# A minibinder against hemoglobin

The binder covers a largely helical surface of hemoglobin, where aromatic and aliphatic side chains mix with polar and acidic ones. It has 63 residues and forms three helices. Every statement about binding here rests on computed structures and outcomes, not on experiments.

Target sequence: MAEDQSLYAEIGGQDAVEAVVDDFYDRVLDDPLLEPYFEDTEMQELFAHQVQFVSAVAGGPVEYDGDDMEEAHEGMGITDEAFDRVADYLAEAMRENGVPEADIEAVIDDVAALRDDVVMV

Starting binder: RRRITREEARRIIREMVRYDARTGQNNLLGAAFSALILTLAVRNDWTLDDVVEVFERLARRYQ

Folding the sequences together gives this model.
Amino acid sequence: MAEDQSLYAEIGGQDAVEAVVDDFYDRVLDDPLLEPYFEDTEMQELFAHQVQFVSAVAGGPVEYDGDDMEEAHEGMGITDEAFDRVADYLAEAMRENGVPEADIEAVIDDVAALRDDVVMV
Amino acid sequence: RRRITREEARRIIREMVRYDARTGQNNLLGAAFSALILTLAVRNDWTLDDVVEVFERLARRYQ
């Protein structure tokens, strides 16, 4: 209530997101359990790929993906433990960069909802 | 105005994660970044154009 006016200016900006991503990535790469999952990841390619997807959404509806064969059969072998550590590091990065606890909770809830899309495939 | 609704954001996040996996991208990182950016976009009333710009800035940052 009164607090949503006092914090929104410092953490609602796009610059805060960049700081969170930098902080998060450093934490992930320093973890020996996680580093093997990411050593072949080219971050620029991942973000450019995501730009293409979101740009298509911004240009029109995304409503249908009429393909039911889009399963990742040979995922990265991501475990529940790796998933949990990533979520924890993201929360820590957000906290260290001034994101309010309510926003952190909302993000982490949305991450948790993706577990079945990530861990098995 | 092209604001993102909560329902729309959740759908976009899931579709991005599935698209990342289908195209061989790191869908663990994809899940983290999609949820971070889209959820905050809803909570801070960003437009879809703002979201695109955030991803574009990150792509350049990590070139």

Each step makes substitutions in the parent sequence, the best binder so far.

## Step 1: A32G and L40I

A32G with L40I leaves predicted affinity about level, and the parent sequence stays. Without its methyl group, binder position 32 loses target Phe24 and only grazes Leu90. The isoleucine keeps the leucine's contacts with target Asp103 and Val107 and adds Val17, so loss and gain may cancel.

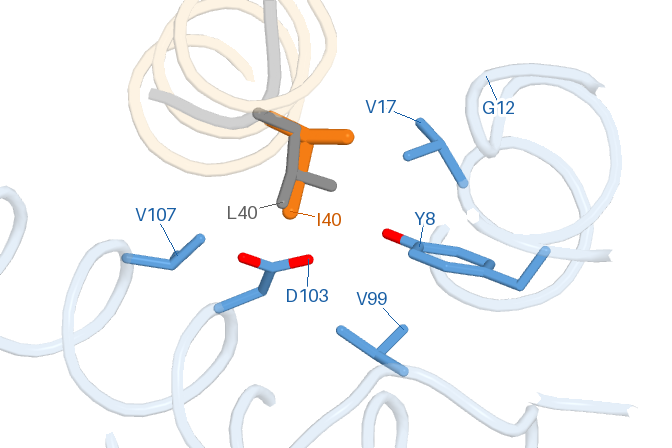
L40I near target Val17, Asp103 and Val107, with the old side chain gray, the new one orange and target residues blue. Here and below, any dashes link polar atoms that lie close in one sampled model; only those that persist from model to model count as bonds in the text.

## Step 2: W46N and A59Y

The modelled interaction is much the same with W46N and A59Y, so neither is kept. The tryptophan lies along target Gly12, Gly13 and Gln14 and hydrogen-bonds to the Gly12 backbone, all of which asparagine gives up. The tyrosine may compensate by extending alanine's contact with target Phe47 to Gln44 and Ala48.

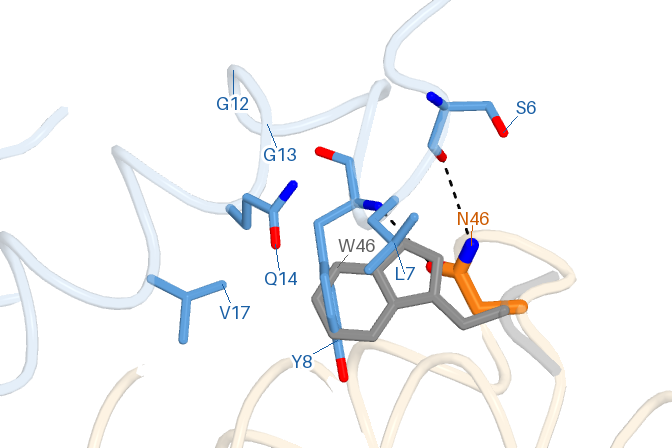
W46N beside target Tyr8, Gly12 and Gln14.

## Step 3: R18H and L29I

R18H and L29I make little difference to predicted binding and are dropped. Histidine replaces a salt bridge to target Asp117 with a hydrogen bond. Isoleucine still meets target Phe38 and Thr41 but trades Phe24 and Leu46 for Tyr25, suggesting that this patch accepts either branched shape.

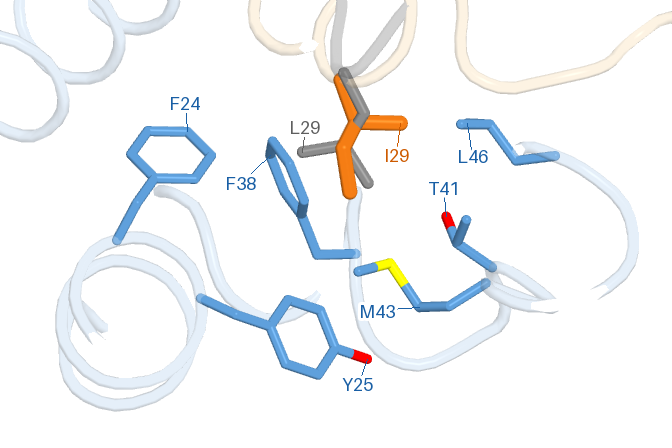
L29I among target Phe24, Tyr25, Phe38 and Thr41.

## Step 4: R10H and E56D

With R10H and E56D, computed affinity hardly moves, and the parent sequence stands. The salt bridge from binder position 10 to target Asp110 becomes a hydrogen bond, and the shorter acid at 56 nearly loses target Val51. Neither original contact appears decisive.

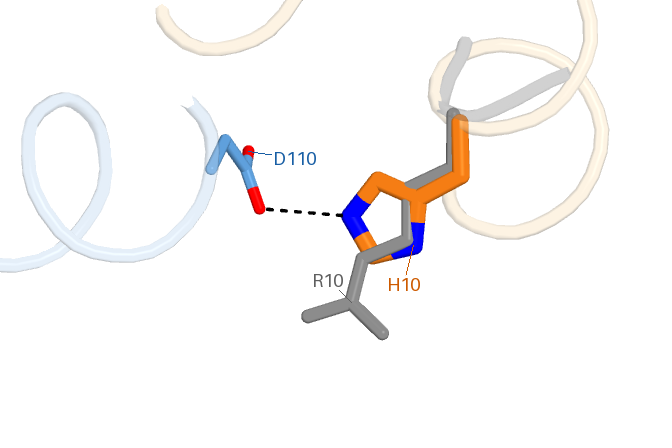
R10H next to target Asp110.

## Step 5: T23S and L48I

T23S plus L48I is computed to be roughly neutral and is set aside. Serine retains little of threonine's contact with target His49. Isoleucine stays against target Ala58 and also reaches Val54, a nonpolar gain that brings the pair no net benefit.

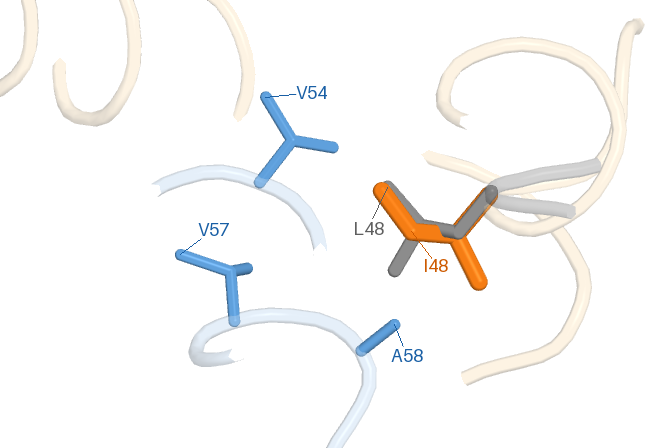
L48I near target Val54, Val57 and Ala58.

## Step 6: T23Q and N27P

Predicted affinity holds steady after T23Q and N27P, leaving the parent sequence unchanged. Glutamine rests against target His49 as threonine does. In the binder's first loop, proline turns asparagine's glancing contacts with target Met76 and Ile78 into closer ones.

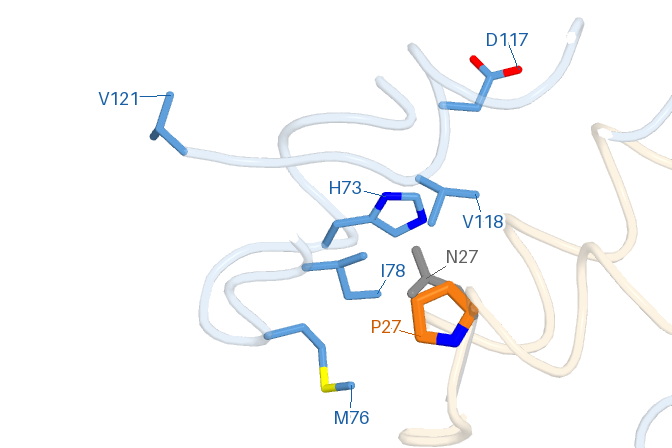
N27P beside target Met76, Ile78 and Val118.

## Step 7: T39S and V54L

A binder with T39S and V54L is predicted to bind about as well as the parent sequence and does not replace it. Serine preserves the hydrogen bond to target Asp110 and the contact with Val107 but loses Ala106, so the hydroxyl may matter more than the methyl. Leucine, like valine, touches target Gln14 and Val17.

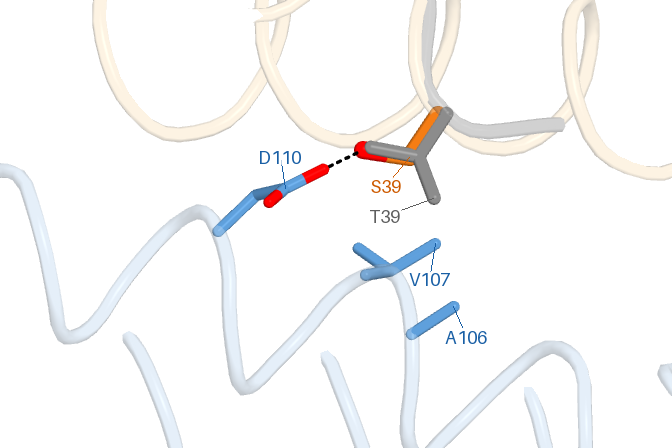
T39S with target Ala106, Val107 and Asp110.

## Step 8: M16S and N44R

Predicted affinity rises with M16S and N44R, and both enter the parent sequence. In helix 1, methionine lies against target Gln50, Phe53 and Val54; the smaller serine keeps Phe53 and hydrogen-bonds to Gln50.

At the end of helix 2, asparagine merely brushes target Gly12. The longer, positive arginine reaches target Tyr8, hydrogen-bonds to the Ala9 backbone and forms a salt bridge with Asp103. These polar links plausibly explain the gain, though neither substitution is tested alone.

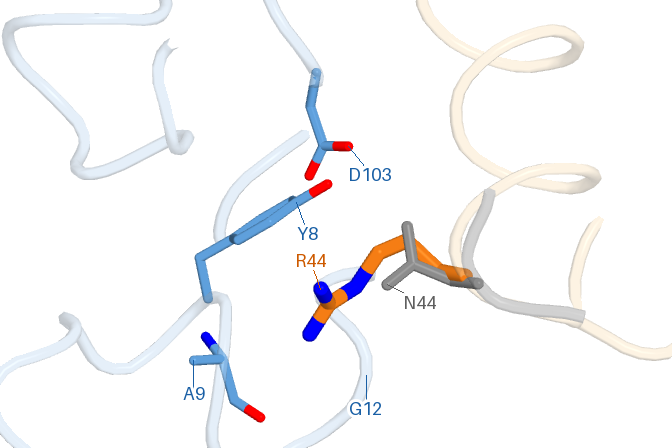
N44R near target Tyr8, Ala9 and Asp103.

## Step 9: Y19F and R61G

The modelled interaction gets weaker with Y19F and R61G, so both are discarded. Phenylalanine keeps tyrosine's contacts with target His49 and Phe53 and adds Tyr64. Glycine removes arginine's salt bridges to target Glu18 and Asp22 and may also loosen helix 3, making it the likelier cause.

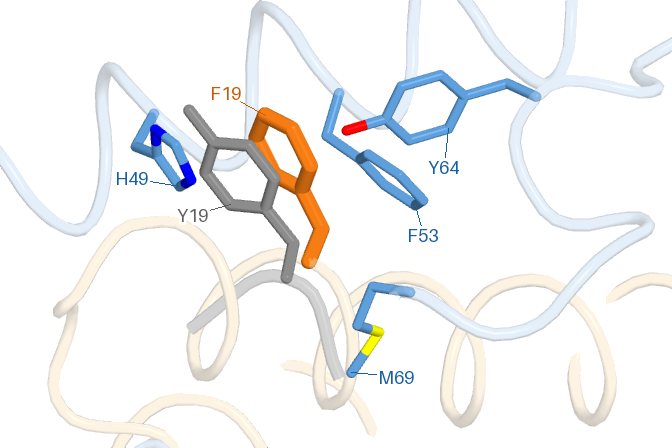
Y19F among target His49, Phe53 and Tyr64.

## Step 10: R2W and V51K

R2W with V51K is predicted to bind far worse, and the parent sequence stays. Binder Arg2 only skims target Val57 and Ala58, and tryptophan finds no lasting partner. Binder Val51 sits against target Val54, which lysine scarcely contacts. Placing a charge at this nonpolar site is probably costly, although the tryptophan could contribute.

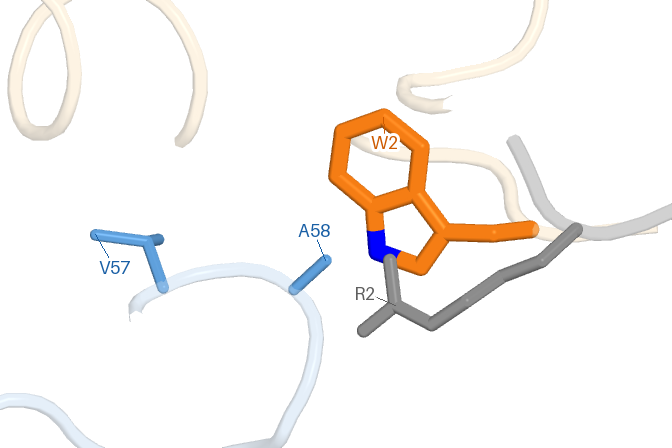
R2W near target Val57 and Ala58.

## Step 11: I13R and N27P

I13R together with N27P is computed to be favorable, giving a new parent sequence. Arginine keeps isoleucine's contact with target Leu114 and adds a salt bridge to Asp110. Proline gives up the asparagine's hydrogen bond to the backbone of target Asp117 and its contact with Val118, settling against Ile78.

N27P also appears in the neutral pair of step 6, which points toward the arginine. The background and partner substitution differ, however, so this remains an inference.

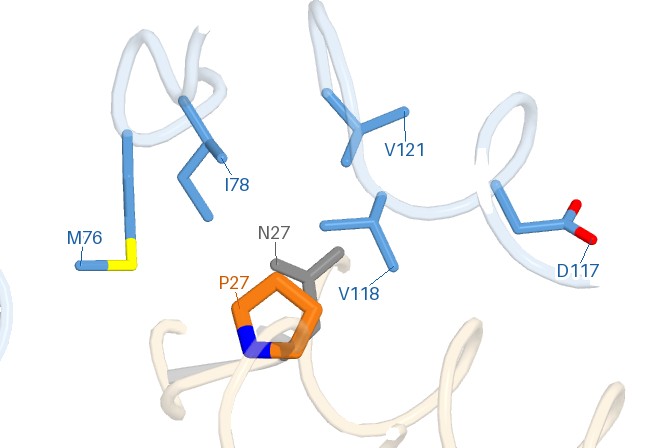
N27P with target Ile78, Asp117 and Val118.

## Step 12: R3P and R6E

Predicted affinity falls with R3P and R6E, and neither is retained. Neither position has a stable target contact before or after, so direct contacts do not explain the result. Less positive charge near an acidic target may matter, as may a shift in helix 1, where binder Glu8 and Ile12 lose target Val57 and Val54, respectively.

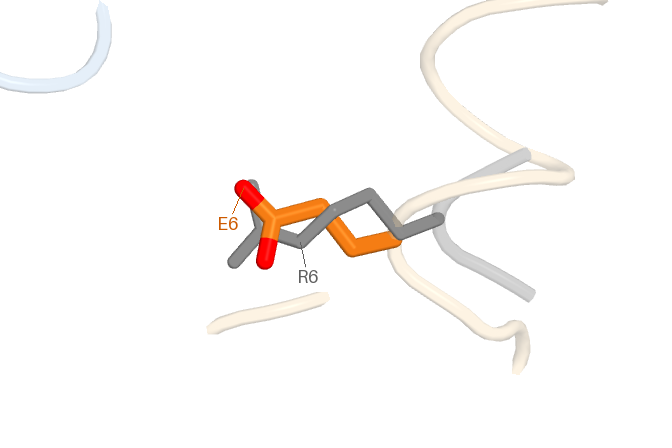
R6E, with no target residue close enough to draw.

## Step 13: R13W and E56M

The pair R13W and E56M is computed to be unfavorable and is dropped. Tryptophan still touches target Asp110 and Leu114 but cannot form arginine's salt bridge, and binder Arg18 loses its own to target Asp117. Methionine's closer fit against target Val51 and a new bridge from binder Arg6 to target Asp110 apparently fail to compensate.

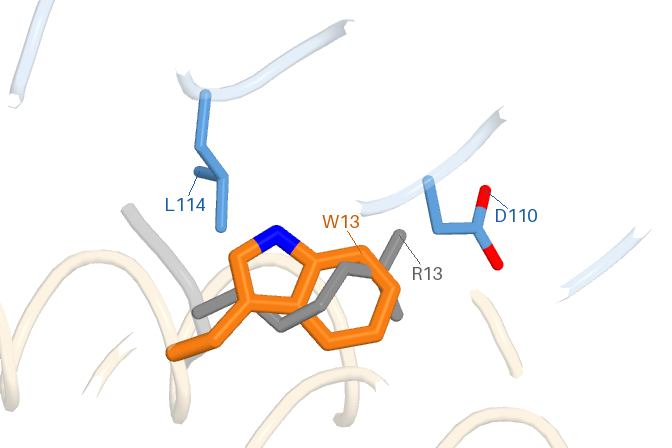
R13W beside target Asp110 and Leu114.

## Step 14: D20N and T23H

D20N and T23H leave the modelled interaction essentially unchanged, so the parent sequence stands. Binder position 20 exchanges faint contacts with target Leu46 and His49 for a faint one with Gln50. Histidine replaces a now disengaged threonine but only brushes target Met69 and His73. Both positions seem peripheral here.

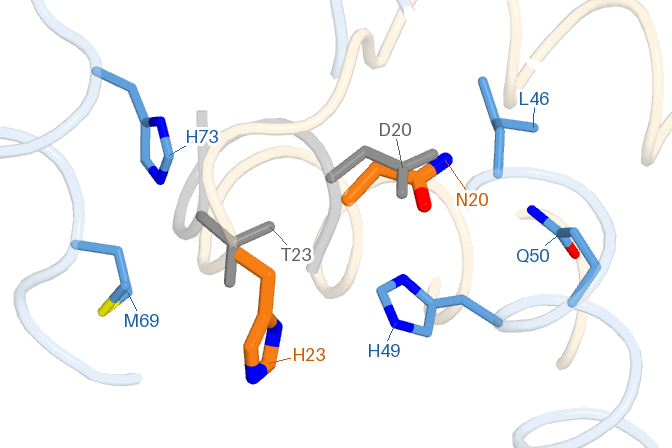
T23H and D20N near target His49, Gln50, Met69 and His73.

## Step 15: L40I and R57Y

L40I and R57Y give about the same predicted affinity and are not carried forward. Isoleucine again adds target Val17. Tyrosine leans on target Glu18 but forfeits arginine's salt bridges to Asp15 and Glu18, suggesting that charge at binder position 57 is dispensable in this pairing.

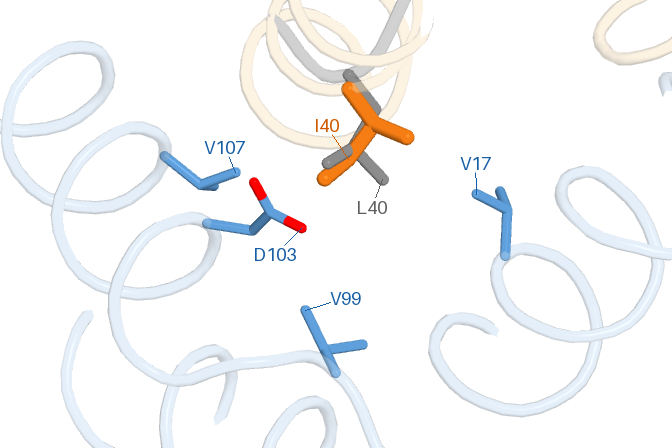
L40I with target Val17, Asp103 and Val107.

## Step 16: E15Q and N26P

With E15Q and N26P the modelled interaction gets stronger, and both join the parent sequence. Glutamine keeps glutamate's contact with target Phe53, adds Tyr64 and removes a negative charge. Proline gives up asparagine's hydrogen bond to target Thr41, stays against Met76 and gains Tyr37 and Phe38. Its nonpolar ring may suit these aromatics and stiffen the loop, but the two substitutions cannot be separated.

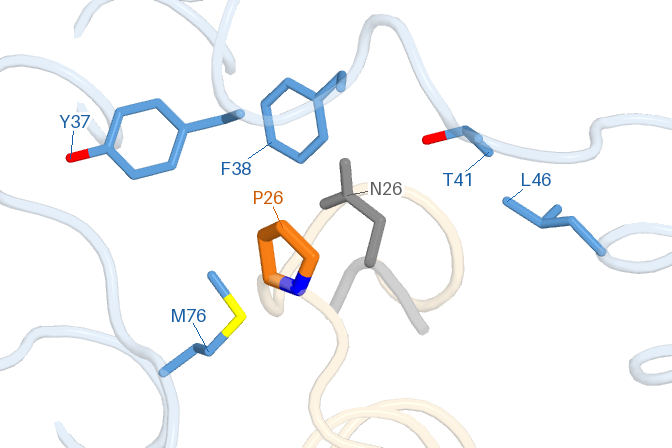
N26P among target Tyr37, Phe38, Thr41 and Met76.

## The final design

The best design carries I13R, E15Q, M16S, N26P, N27P and N44R. It is predicted to bind far better than the starting binder, and its interface is modelled with confidence.

Final sequence: RRRITREEARRIRRQSVRYDARTGQPPLLGAAFSALILTLAVRRDWTLDDVVEVFERLARRYQ

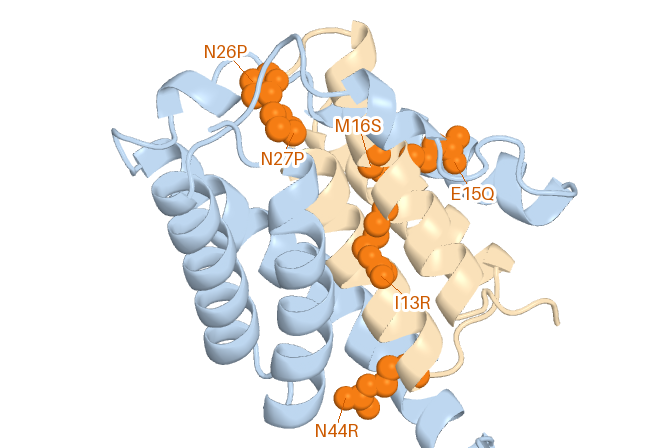
The final complex, with the target pale blue, the binder pale orange and side chains that differ from the start as orange spheres.

## What this target wants

The predictions favor a nonpolar core. Binder Leu28, Leu29, Phe33 and Leu36 cover target residues including Phe24, Phe38, Phe83 and Met94. Binder Val51, Phe55, Leu58 and Tyr62 extend the cover across target Val21, Phe47 and Val54. Most of these positions are never varied, so their importance is inferred from contacts.

Around this core, the favored design has arginines at 13, 43, 44 and 61, facing target Asp110, Asp103, Glu18 and Asp22. It also has a neutral amide at 15, a small hydrogen-bonding side chain at 16, and prolines at 26 and 27 against nonpolar target surface.

With the caveat that every substitution comes paired, the predictions argue against a charge at binder position 51, against replacing the arginines at 13 and 61, and against making the binder's N-terminal region less positive.